Substitutions in a minibinder against a C2 domain-containing protein

The starting design was a helical minibinder of 81 residues, modelled against a loop-rich surface of a C2 domain-containing protein from Lamiales. All structures here were computed rather than measured, and the effect of each substitution was likewise deduced from a prediction of the interface.

Target sequence: MECRVFEITLISANNLEKIRRICKMKVYATVSIGGGPPENEKRTPTDRNGESNPAWNFTVKYSINESMVQHLNTMLVVKLFCRRLLRCDTYIGEVHTSLKELFDYAESSGGSAILSLPVQKGSVNSQGGMRFSYRFGEKVTIDKLLLAESAVGGWPVNQC

Starting binder sequence: QIRKFDREVIFDFIDLFADIAKQESVSARDRRIARSLRRQAKRVRRRGAEGDDDFQRYLLRQLDEIFARNPSLYRAIFEPD

Backbone model:
């Protein structure tokens, strides 16, 4: 089984739709890979000062198997929320793309890139964009015989 | 309706009182009250007492009084454009 690290830095968003009239927007992002359970979703700190142009520079690492990159339509999803006092946070929008598209885009750059995507709400573009950087680590091939012995002995296996 | 109080809630109060203090549509008296509440909230946070239920209820009561005197402020804060 072949795996690699996927590392993503949620850098910033810009020109987000203003949903508050008099209060600063306090924006955070969540990132997830695939349609999996909520446990793989990670959240940035809330940017309390950036308003419609928040910045986080927040890095998340995932261990992913090669089939998620090459064969499955595995999606990276980043959602944007505005934090509210005493009420549920307000959904602003999201960006999404496939791991394969990210991998292919970065191939000529040694497996890393910086990308900006338009923010969408539903099936249409909303106002604003989101910027992130990412890299794919090298493939690591795990010996299935060694993995079976390690499962008895507790070898760490980085799986998605 | 009401979000679970977490450790970020005190910062939500601090930010809200700062925003209220900037509103020209709010009386000078209520802007002064908002600035005072902001200072109180910051002091309580520095002491590590932001989770005190009595203090949180006090802040909510003070907000309710400000909104009662300024109903358009409530709509501007809680309703989308």
């Amino acid at each position: 089984m072949e795996c690699r690290v996927f590392e993503i830095t949620l850098i910033s968003a810009n020109n987000l739709e203003k949903i508050r009239r008099i209060c600063k927007m306090k924006v955070y992002a969540t990132v997830s890979i695939g349609g999996g359970p909520p446990e793989n979703e990670k959240r940035t700190p809330t940017d309390r000062n950036g308003e419609s142009n928040p910045a986080w520079n927040f890095t998340v690492k995932y261990s992913i198997n090669e089939s998620m990159v090459q064969h499955l339509n595995t999606m990276l999803v980043v959602k944007l929320f505005c934090r509210r006092l005493l009420r549920c946070d307000t959904y602003i929008g999201e960006v999404h793309t496939s791991l394969k598209e990210l991998f292919d885009y970065a191939e000529s750059s040694g497996g890393s890139a910086i990308l900006s995507l338009p923010v969408q709400k539903g099936s249409v573009n909303s106002q604003g964009g989101m910027r992130f950087s990412y890299r794919f680590g090298e493939k690591v091939t795990i010996d299935k015989l060694l993995l079976a012995e390690s499962a008895v002995g507790g070898w760490p296996v980085n799986q998605c | 309706q009401i979000r679970k109080f977490d450790r970020e809630v005190i910062f939500d109060f601090i930010d809200l009182f700062a925003d209220i203090a900037k509103q020209e549509s709010v009386s000078a008296r209520d802007r002064r009250i908002a600035r005072s509440l902001r200072r109180q909230a910051k002091r309580v946070r520095r002491r590590g007492a932001e989770g005190d239920d009595d203090f949180q209820r006090y802040l909510l009561r003070q907000l309710d009084e400000i909104f009662a005197r300024n109903p358009s402020l409530y709509r501007a804060i809680f309703e989308p454009d």

The binder's helix 1 lay across a basic patch, where its Glu8, Asp12, Asp15 and Asp19 formed salt bridges among the target's Lys26, Arg43, Arg48 and Arg83. Phe13 and Leu16 of the same helix rested against the target's Leu85. From the binder's N-terminal loop, Arg3 reached the target's Asp89, while helix 4 met the target's Ile22, Cys23 and Arg87. This design served as the first lead.

Variant 1. Ile2Tyr, in the N-terminal loop, and Leu60Met, in helix 3, together left predicted binding essentially unchanged. Tyr2 lay against the target's Leu86, which the isoleucine had only grazed, and Met60 kept the contact that Leu60 had made with the same residue. The binder's Arg3 also gained a hydrogen bond from its backbone to that of Leu86. These additions brought no evident net benefit, and the starting design remained the current lead.

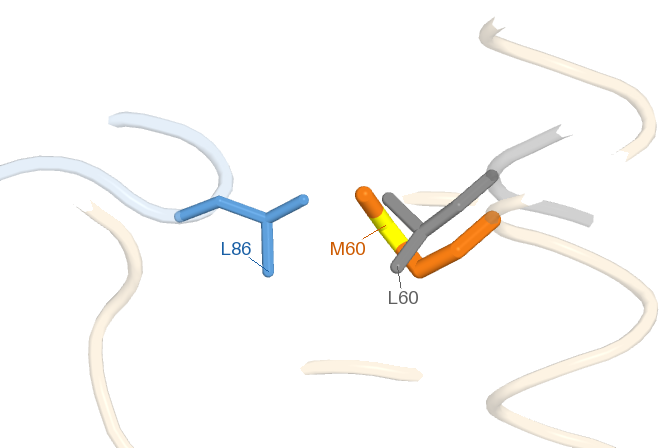
Leu60Met beside the target's Leu86, with the old side chain in gray, the new one in orange and target residues in blue. The close-ups each come from a single predicted structure, whose polar contacts are dashed; the text follows the consensus of the predictions, so the two can differ.

Variant 2. Phe78Val, in helix 4, was expected to enhance affinity. The phenylalanine had leaned on the target's Arg87, whereas the valine touched both Leu86 and Arg87 and hydrogen-bonded to Arg87 through its backbone. Elsewhere, the binder's Phe67 replaced Leu60 against the target's Leu86, and Ile2 met the target's Leu85. A compact hydrophobic side chain may have let the end of the helix settle more closely against this loop. The variant became the current lead.

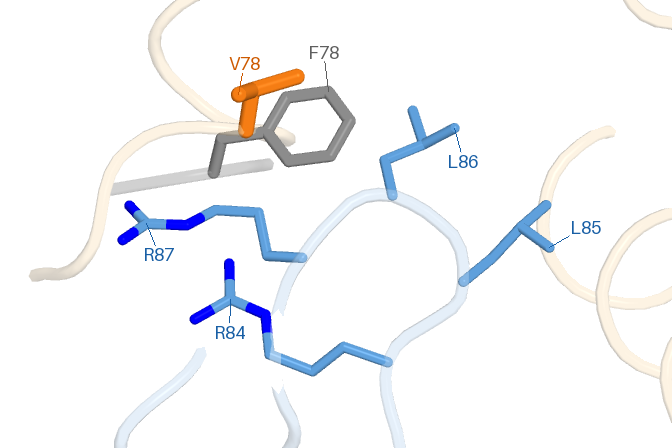
Phe78Val with the target's Arg84, Leu85, Leu86 and Arg87.

Variant 3. For Ile2Arg, in the N-terminal loop, the predicted effect was negative. In the current lead Ile2 lay against the target's Leu85, but the arginine found no lasting partner. A salt bridge between the binder's Asp19 and the target's Lys26 appeared without making up the difference. Since tyrosine had been tolerated here in variant 1, the trouble may have been the added positive charge near an arginine-rich surface. The substitution was dropped.

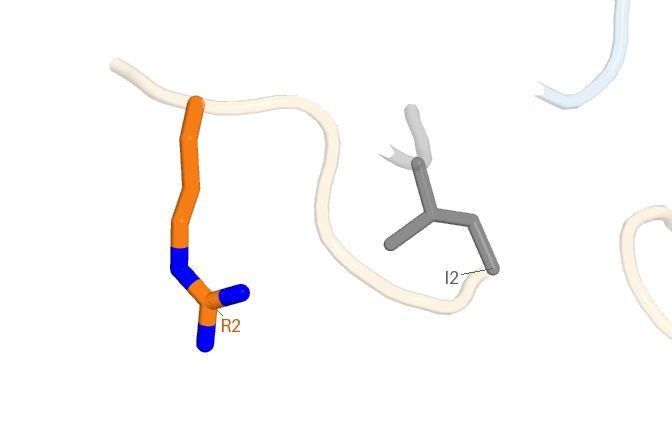
Ile2Arg, with the old binder laid onto the new pose and no target residue close enough to be drawn.

Variant 4. Phe13Ala, in helix 1, was predicted to weaken binding. The aromatic ring had covered the target's Leu85, which alanine could scarcely reach. The binder's Leu60 moved against Leu85 and its Tyr74 hydrogen-bonded to the target's Arg87, but Ile2 left Leu85 and Glu8 lost its backbone hydrogen bond to the target's Arg48. Position 13 probably needed enough bulk to shield the leucine, and the current lead kept its phenylalanine.

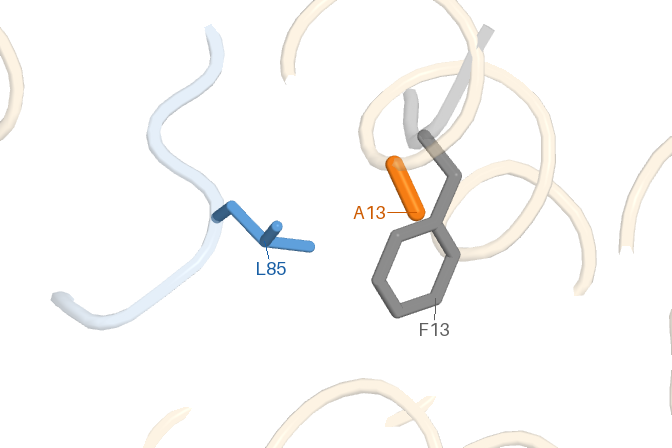
Phe13Ala next to the target's Leu85.

Variant 5. Phe11Asp, in helix 1, was expected to help greatly. Where the phenylalanine had rested against the target's Arg48, Asp11 made a backbone hydrogen bond to it, and the binder's Asp15 gained a salt bridge with the target's Lys26. The binder gave up the contact of Ile2 with the target's Leu85 and the salt bridge of Asp6 with the target's Arg83, while its Arg3 was no longer close to the target's Arg43. Asp11 formed no salt bridge of its own, so the benefit may have come from a better overall charge match and a closer approach to Arg48. This variant became the current lead.

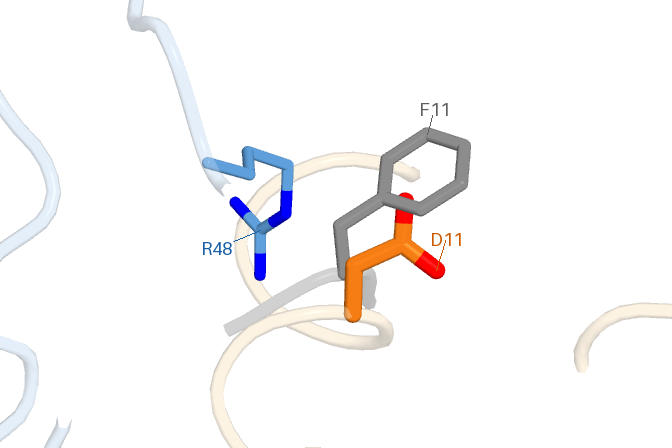
Phe11Asp beside the target's Arg48.

Variant 6. The helix 1 pair Val9Thr and Phe13Tyr was predicted to strengthen binding. Val9 had only brushed the target's Arg83 and Leu85, whereas threonine, similar in shape but carrying a hydroxyl, hydrogen-bonded to Arg83. Tyr13 preserved the aromatic contact with Leu85. The binder's Arg3 also settled against Arg83 and Leu85, although Val78 lost its backbone hydrogen bond to the target's Arg87. The threonine's new bond was a plausible contributor, but neither substitution was tested alone. Both were carried into the current lead.

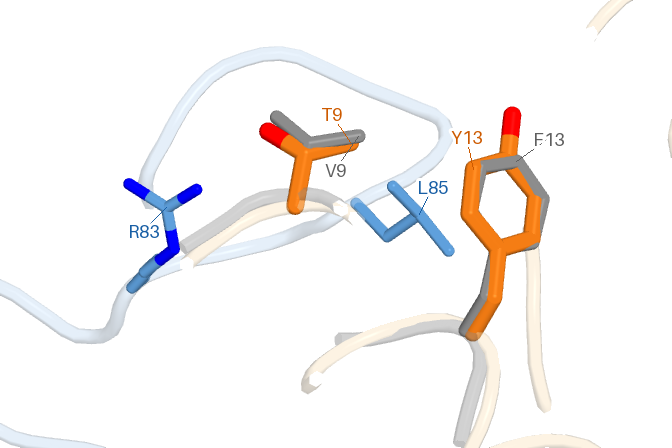
Val9Thr and Phe13Tyr with the target's Arg83 and Leu85.

Variant 7. Ala76Arg, in helix 4, was expected to reduce affinity. Arginine touched the target's Ile22 as alanine had, but the binder's Gln23 lost its contact with Ile22, and Ile77 lost its backbone hydrogen bond to the target's Arg84. A long, positively charged side chain may have crowded this corner of a basic surface. The current lead retained alanine.

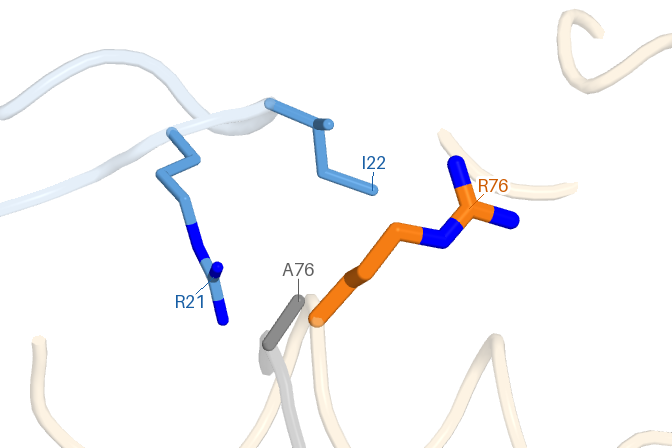
Ala76Arg near the target's Arg21 and Ile22.

Variant 8. Ile77Leu, also in helix 4, had a negative predicted effect. The isoleucine had sat against the target's Cys23, with its backbone hydrogen-bonded to the target's Arg84. Leucine touched both Ile22 and Cys23, and its backbone bonded to the target's Arg20 instead. The different branching may have shifted the helix away from Arg84, though the contacts alone did not explain why that was less favorable. Ile77 was kept.

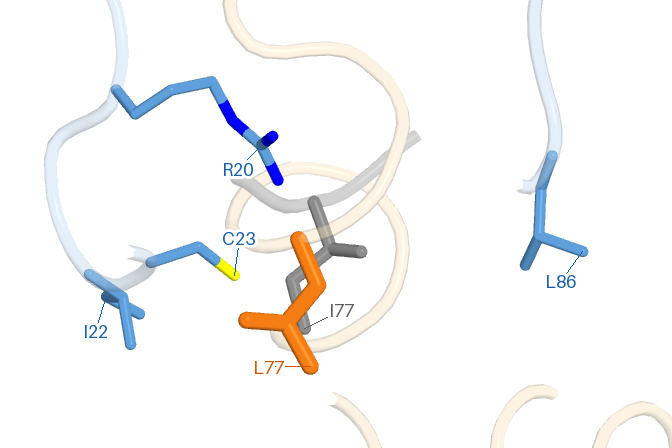
Ile77Leu among the target's Arg20, Ile22, Cys23 and Leu86.

Variant 9. Asp12Met, in helix 1, was predicted to weaken binding sharply. The aspartate had formed salt bridges with the target's Lys26, Arg48 and Arg83 while also touching Leu85. Methionine lay against Lys26, Arg83, Arg84 and Leu85, but could not balance any charge. The neighboring binder residue Asp11 traded its backbone hydrogen bond to Arg48 for a salt bridge and close contact, which did not compensate. The basic cluster apparently needed a carboxylate at its center, and the current lead was unchanged.

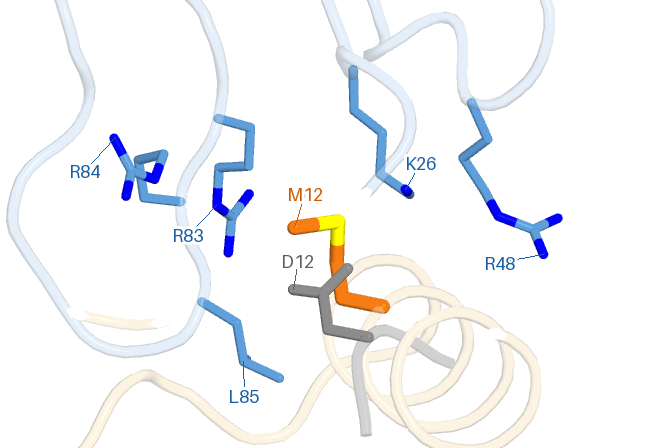
Asp12Met surrounded by the target's Lys26, Arg48, Arg83, Arg84 and Leu85.

Variant 10. Arg3Ile, in the N-terminal loop, was expected to hurt considerably. Although it sat near the like charge of the target's Arg83, the arginine had lain along Arg83 and Leu85, hydrogen-bonded to the backbone of Arg84 and formed a salt bridge with Asp89. Isoleucine exchanged all of this for a contact with the target's Leu86. The polar interactions evidently outweighed any nearby repulsion, and Arg3 stayed.

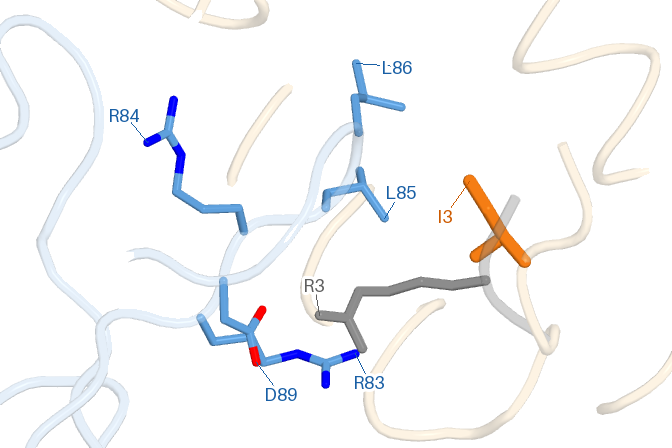
Arg3Ile with the target's Arg83, Arg84, Leu85, Leu86 and Asp89.

Variant 11. Arg3Lys, at the same loop position, was expected to make little difference. Lysine kept the salt bridge with the target's Asp89, the hydrogen bond to the Arg84 backbone and the contact with Leu85. It remained near the target's Arg83 without resting against it. This suggested that a long, positively charged hydrogen-bond donor was sufficient, whether or not it was arginine. With no clear gain, the current lead stood.

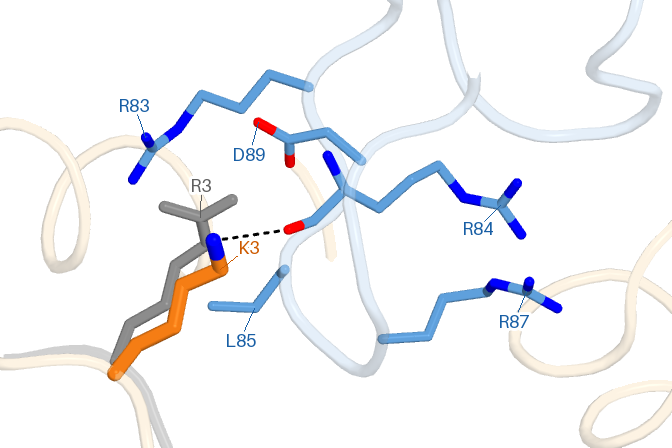
Arg3Lys with the target's Arg83, Arg84, Leu85, Arg87 and Asp89.

Variant 12. The predicted effect of Leu73Val, in helix 4, was neutral. Leu73 had only skimmed the target's Ile22, and the shorter valine made no consistent contact with the target. The binder's Arg3 also eased off the target's Arg83. Position 73 seemed to contribute little to the interface, and the substitution was not carried forward.

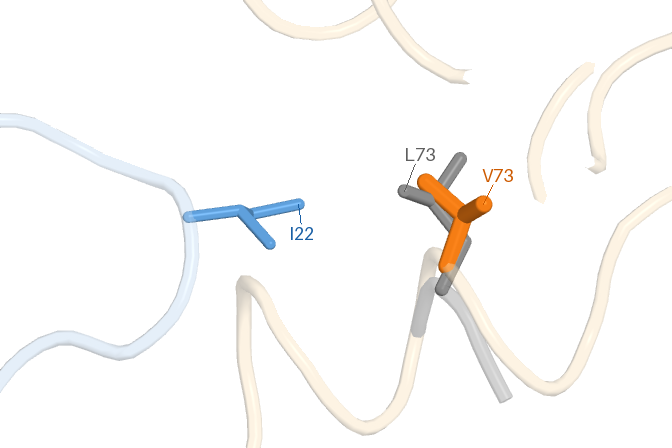
Leu73Val near the target's Ile22.

Variant 13. Leu16Met in helix 1, combined with Glu79Ile in the C-terminal loop, was expected to reduce affinity. Leu16 had been in marginal contact with the target's Cys23, Leu85 and Leu86, and methionine pressed more fully against the leucines. Position 79 stayed at the fringe of the target's Arg84 and Arg87 with either side chain. The binder's Val78 regained its backbone hydrogen bond to Arg87, while Arg3 came away from the target's Arg83. These contacts did not account for the decline. Removing a negative charge near arginines may have mattered, but the substitutions were not separated, and neither was kept.

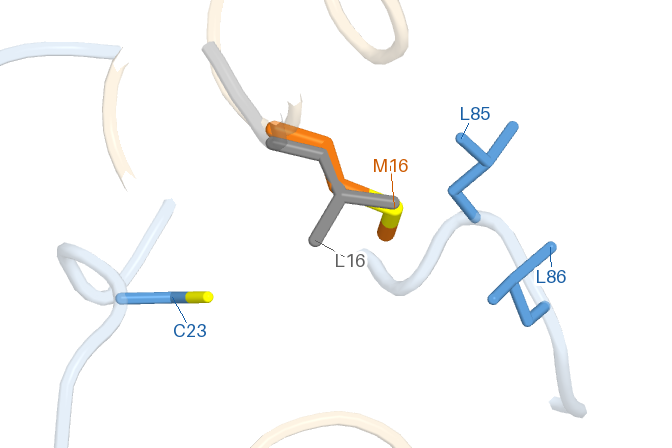
Leu16Met with the target's Cys23, Leu85 and Leu86.

Variant 14. Asp12Glu, in helix 1, had a strongly negative predicted effect. Glutamate kept the salt bridges with the target's Lys26 and Arg83 and lay against Arg83 and Leu85, but it lost the bridge to Arg48. Methionine had also lost that bridge in variant 9. Charge alone therefore seemed insufficient, since the extra methylene probably moved the carboxylate off the spot from which it could engage the whole cluster. The current lead kept Asp12.

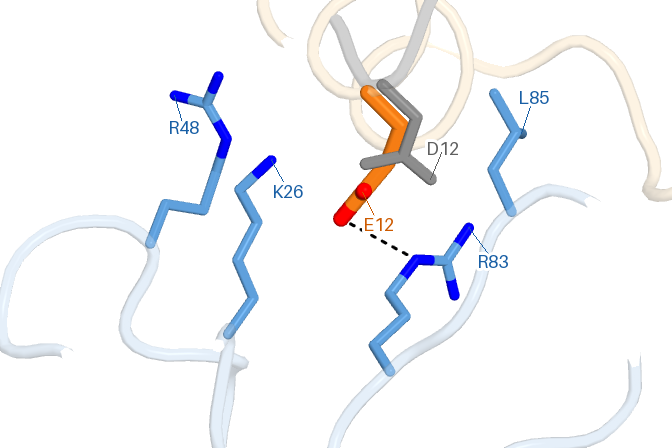
Asp12Glu among the target's Lys26, Arg48, Arg83 and Leu85.

Variant 15. Gln23Thr, in the loop after helix 1, was expected to hurt. The glutamine had reached across to the target's Ile22, whereas threonine made only glancing contact. The shorter, branched side chain probably left that hydrophobic residue less well covered. The substitution was discarded.

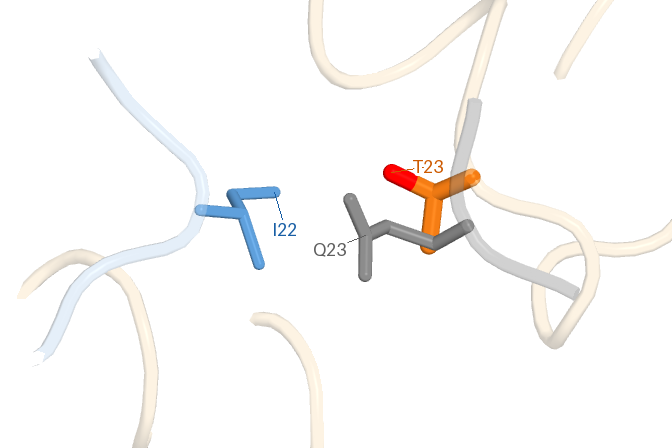
Gln23Thr beside the target's Ile22.

Variant 16. Arg3Trp, in the N-terminal loop, was predicted to weaken binding substantially. Tryptophan lay against the target's Leu86 and Arg87, giving up the arginine's bonds to Asp89 and the Arg84 backbone along with its contacts with Arg83 and Leu85. The binder's Asp12 also lost its salt bridge with the target's Lys26. As with isoleucine, hydrophobic contact appeared unable to replace the polar anchoring that arginine and lysine supplied. The current lead was retained.

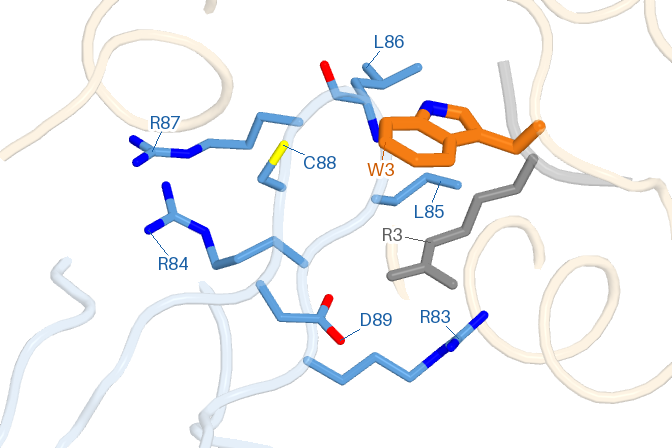
Arg3Trp along the target's Arg83 to Asp89 segment.

Variant 17. Tyr13His in helix 1, together with Gln23Arg in the following loop, was expected to reduce affinity markedly. Histidine still touched the target's Leu85, but Arg23 only brushed the target's Ile22 and Cys23, where glutamine had rested on Ile22. The binder's Val78 gained contact with the target's Arg87, and its Asp81 hydrogen-bonded to the backbone of the target's Arg21. The smaller, more polar ring, the poorer cover of Ile22 and the added positive charge could each have contributed, and their shares could not be told apart. Neither substitution was adopted.

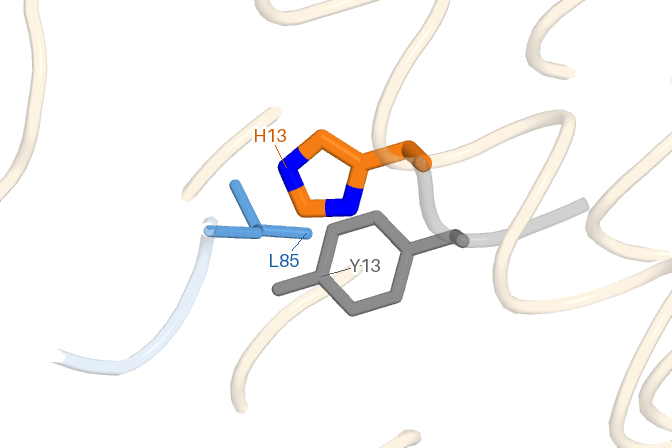
Tyr13His next to the target's Leu85.

The best design overall was variant 6, which carried Val9Thr, Phe11Asp, Phe13Tyr and Phe78Val. It was predicted to bind far more strongly than the starting design, and its interface was modelled with confidence.

Final binder sequence: QIRKFDRETIDDYIDLFADIAKQESVSARDRRIARSLRRQAKRVRRRGAEGDDDFQRYLLRQLDEIFARNPSLYRAIVEPD

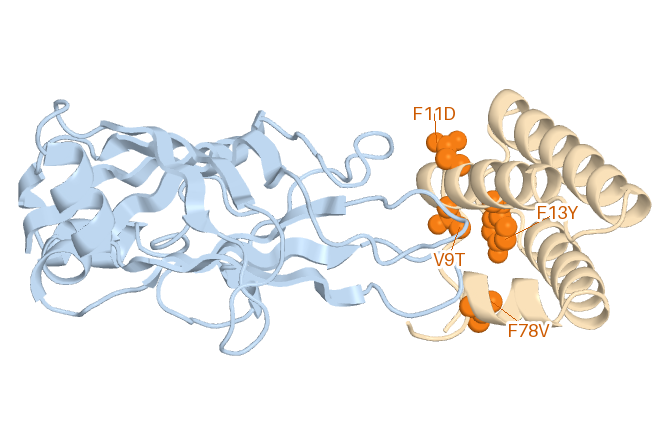
The whole final complex, with the target in pale blue, the binder in pale orange and the side chains that differ from the start as orange spheres.

For this target, the predictions favored an acidic face on the binder's helix 1, set against the target's Lys26, Arg48 and Arg83. Position 12 called specifically for aspartate, supported by Glu8 and Asp15, and aspartate was much preferred to phenylalanine at position 11. Binder position 3 called for arginine or lysine, able to reach the target's Asp89 and the backbone of Arg84. An aromatic ring such as phenylalanine or tyrosine at position 13 suited the target's Leu85, with threonine at position 9 favored as part of the pair with Tyr13. Around this center, the preferred binder residues were Val78 against the target's Leu86, Ile77 against its Cys23, and Ala76 and Gln23 against its Ile22.

The predictions disfavored lengthening or neutralizing Asp12, making position 3 hydrophobic, shortening position 13 or 23, replacing Ile77 with leucine, and adding arginine at position 2 or 76. Extra hydrophobic contact did not make up for the loss of a well-placed charge.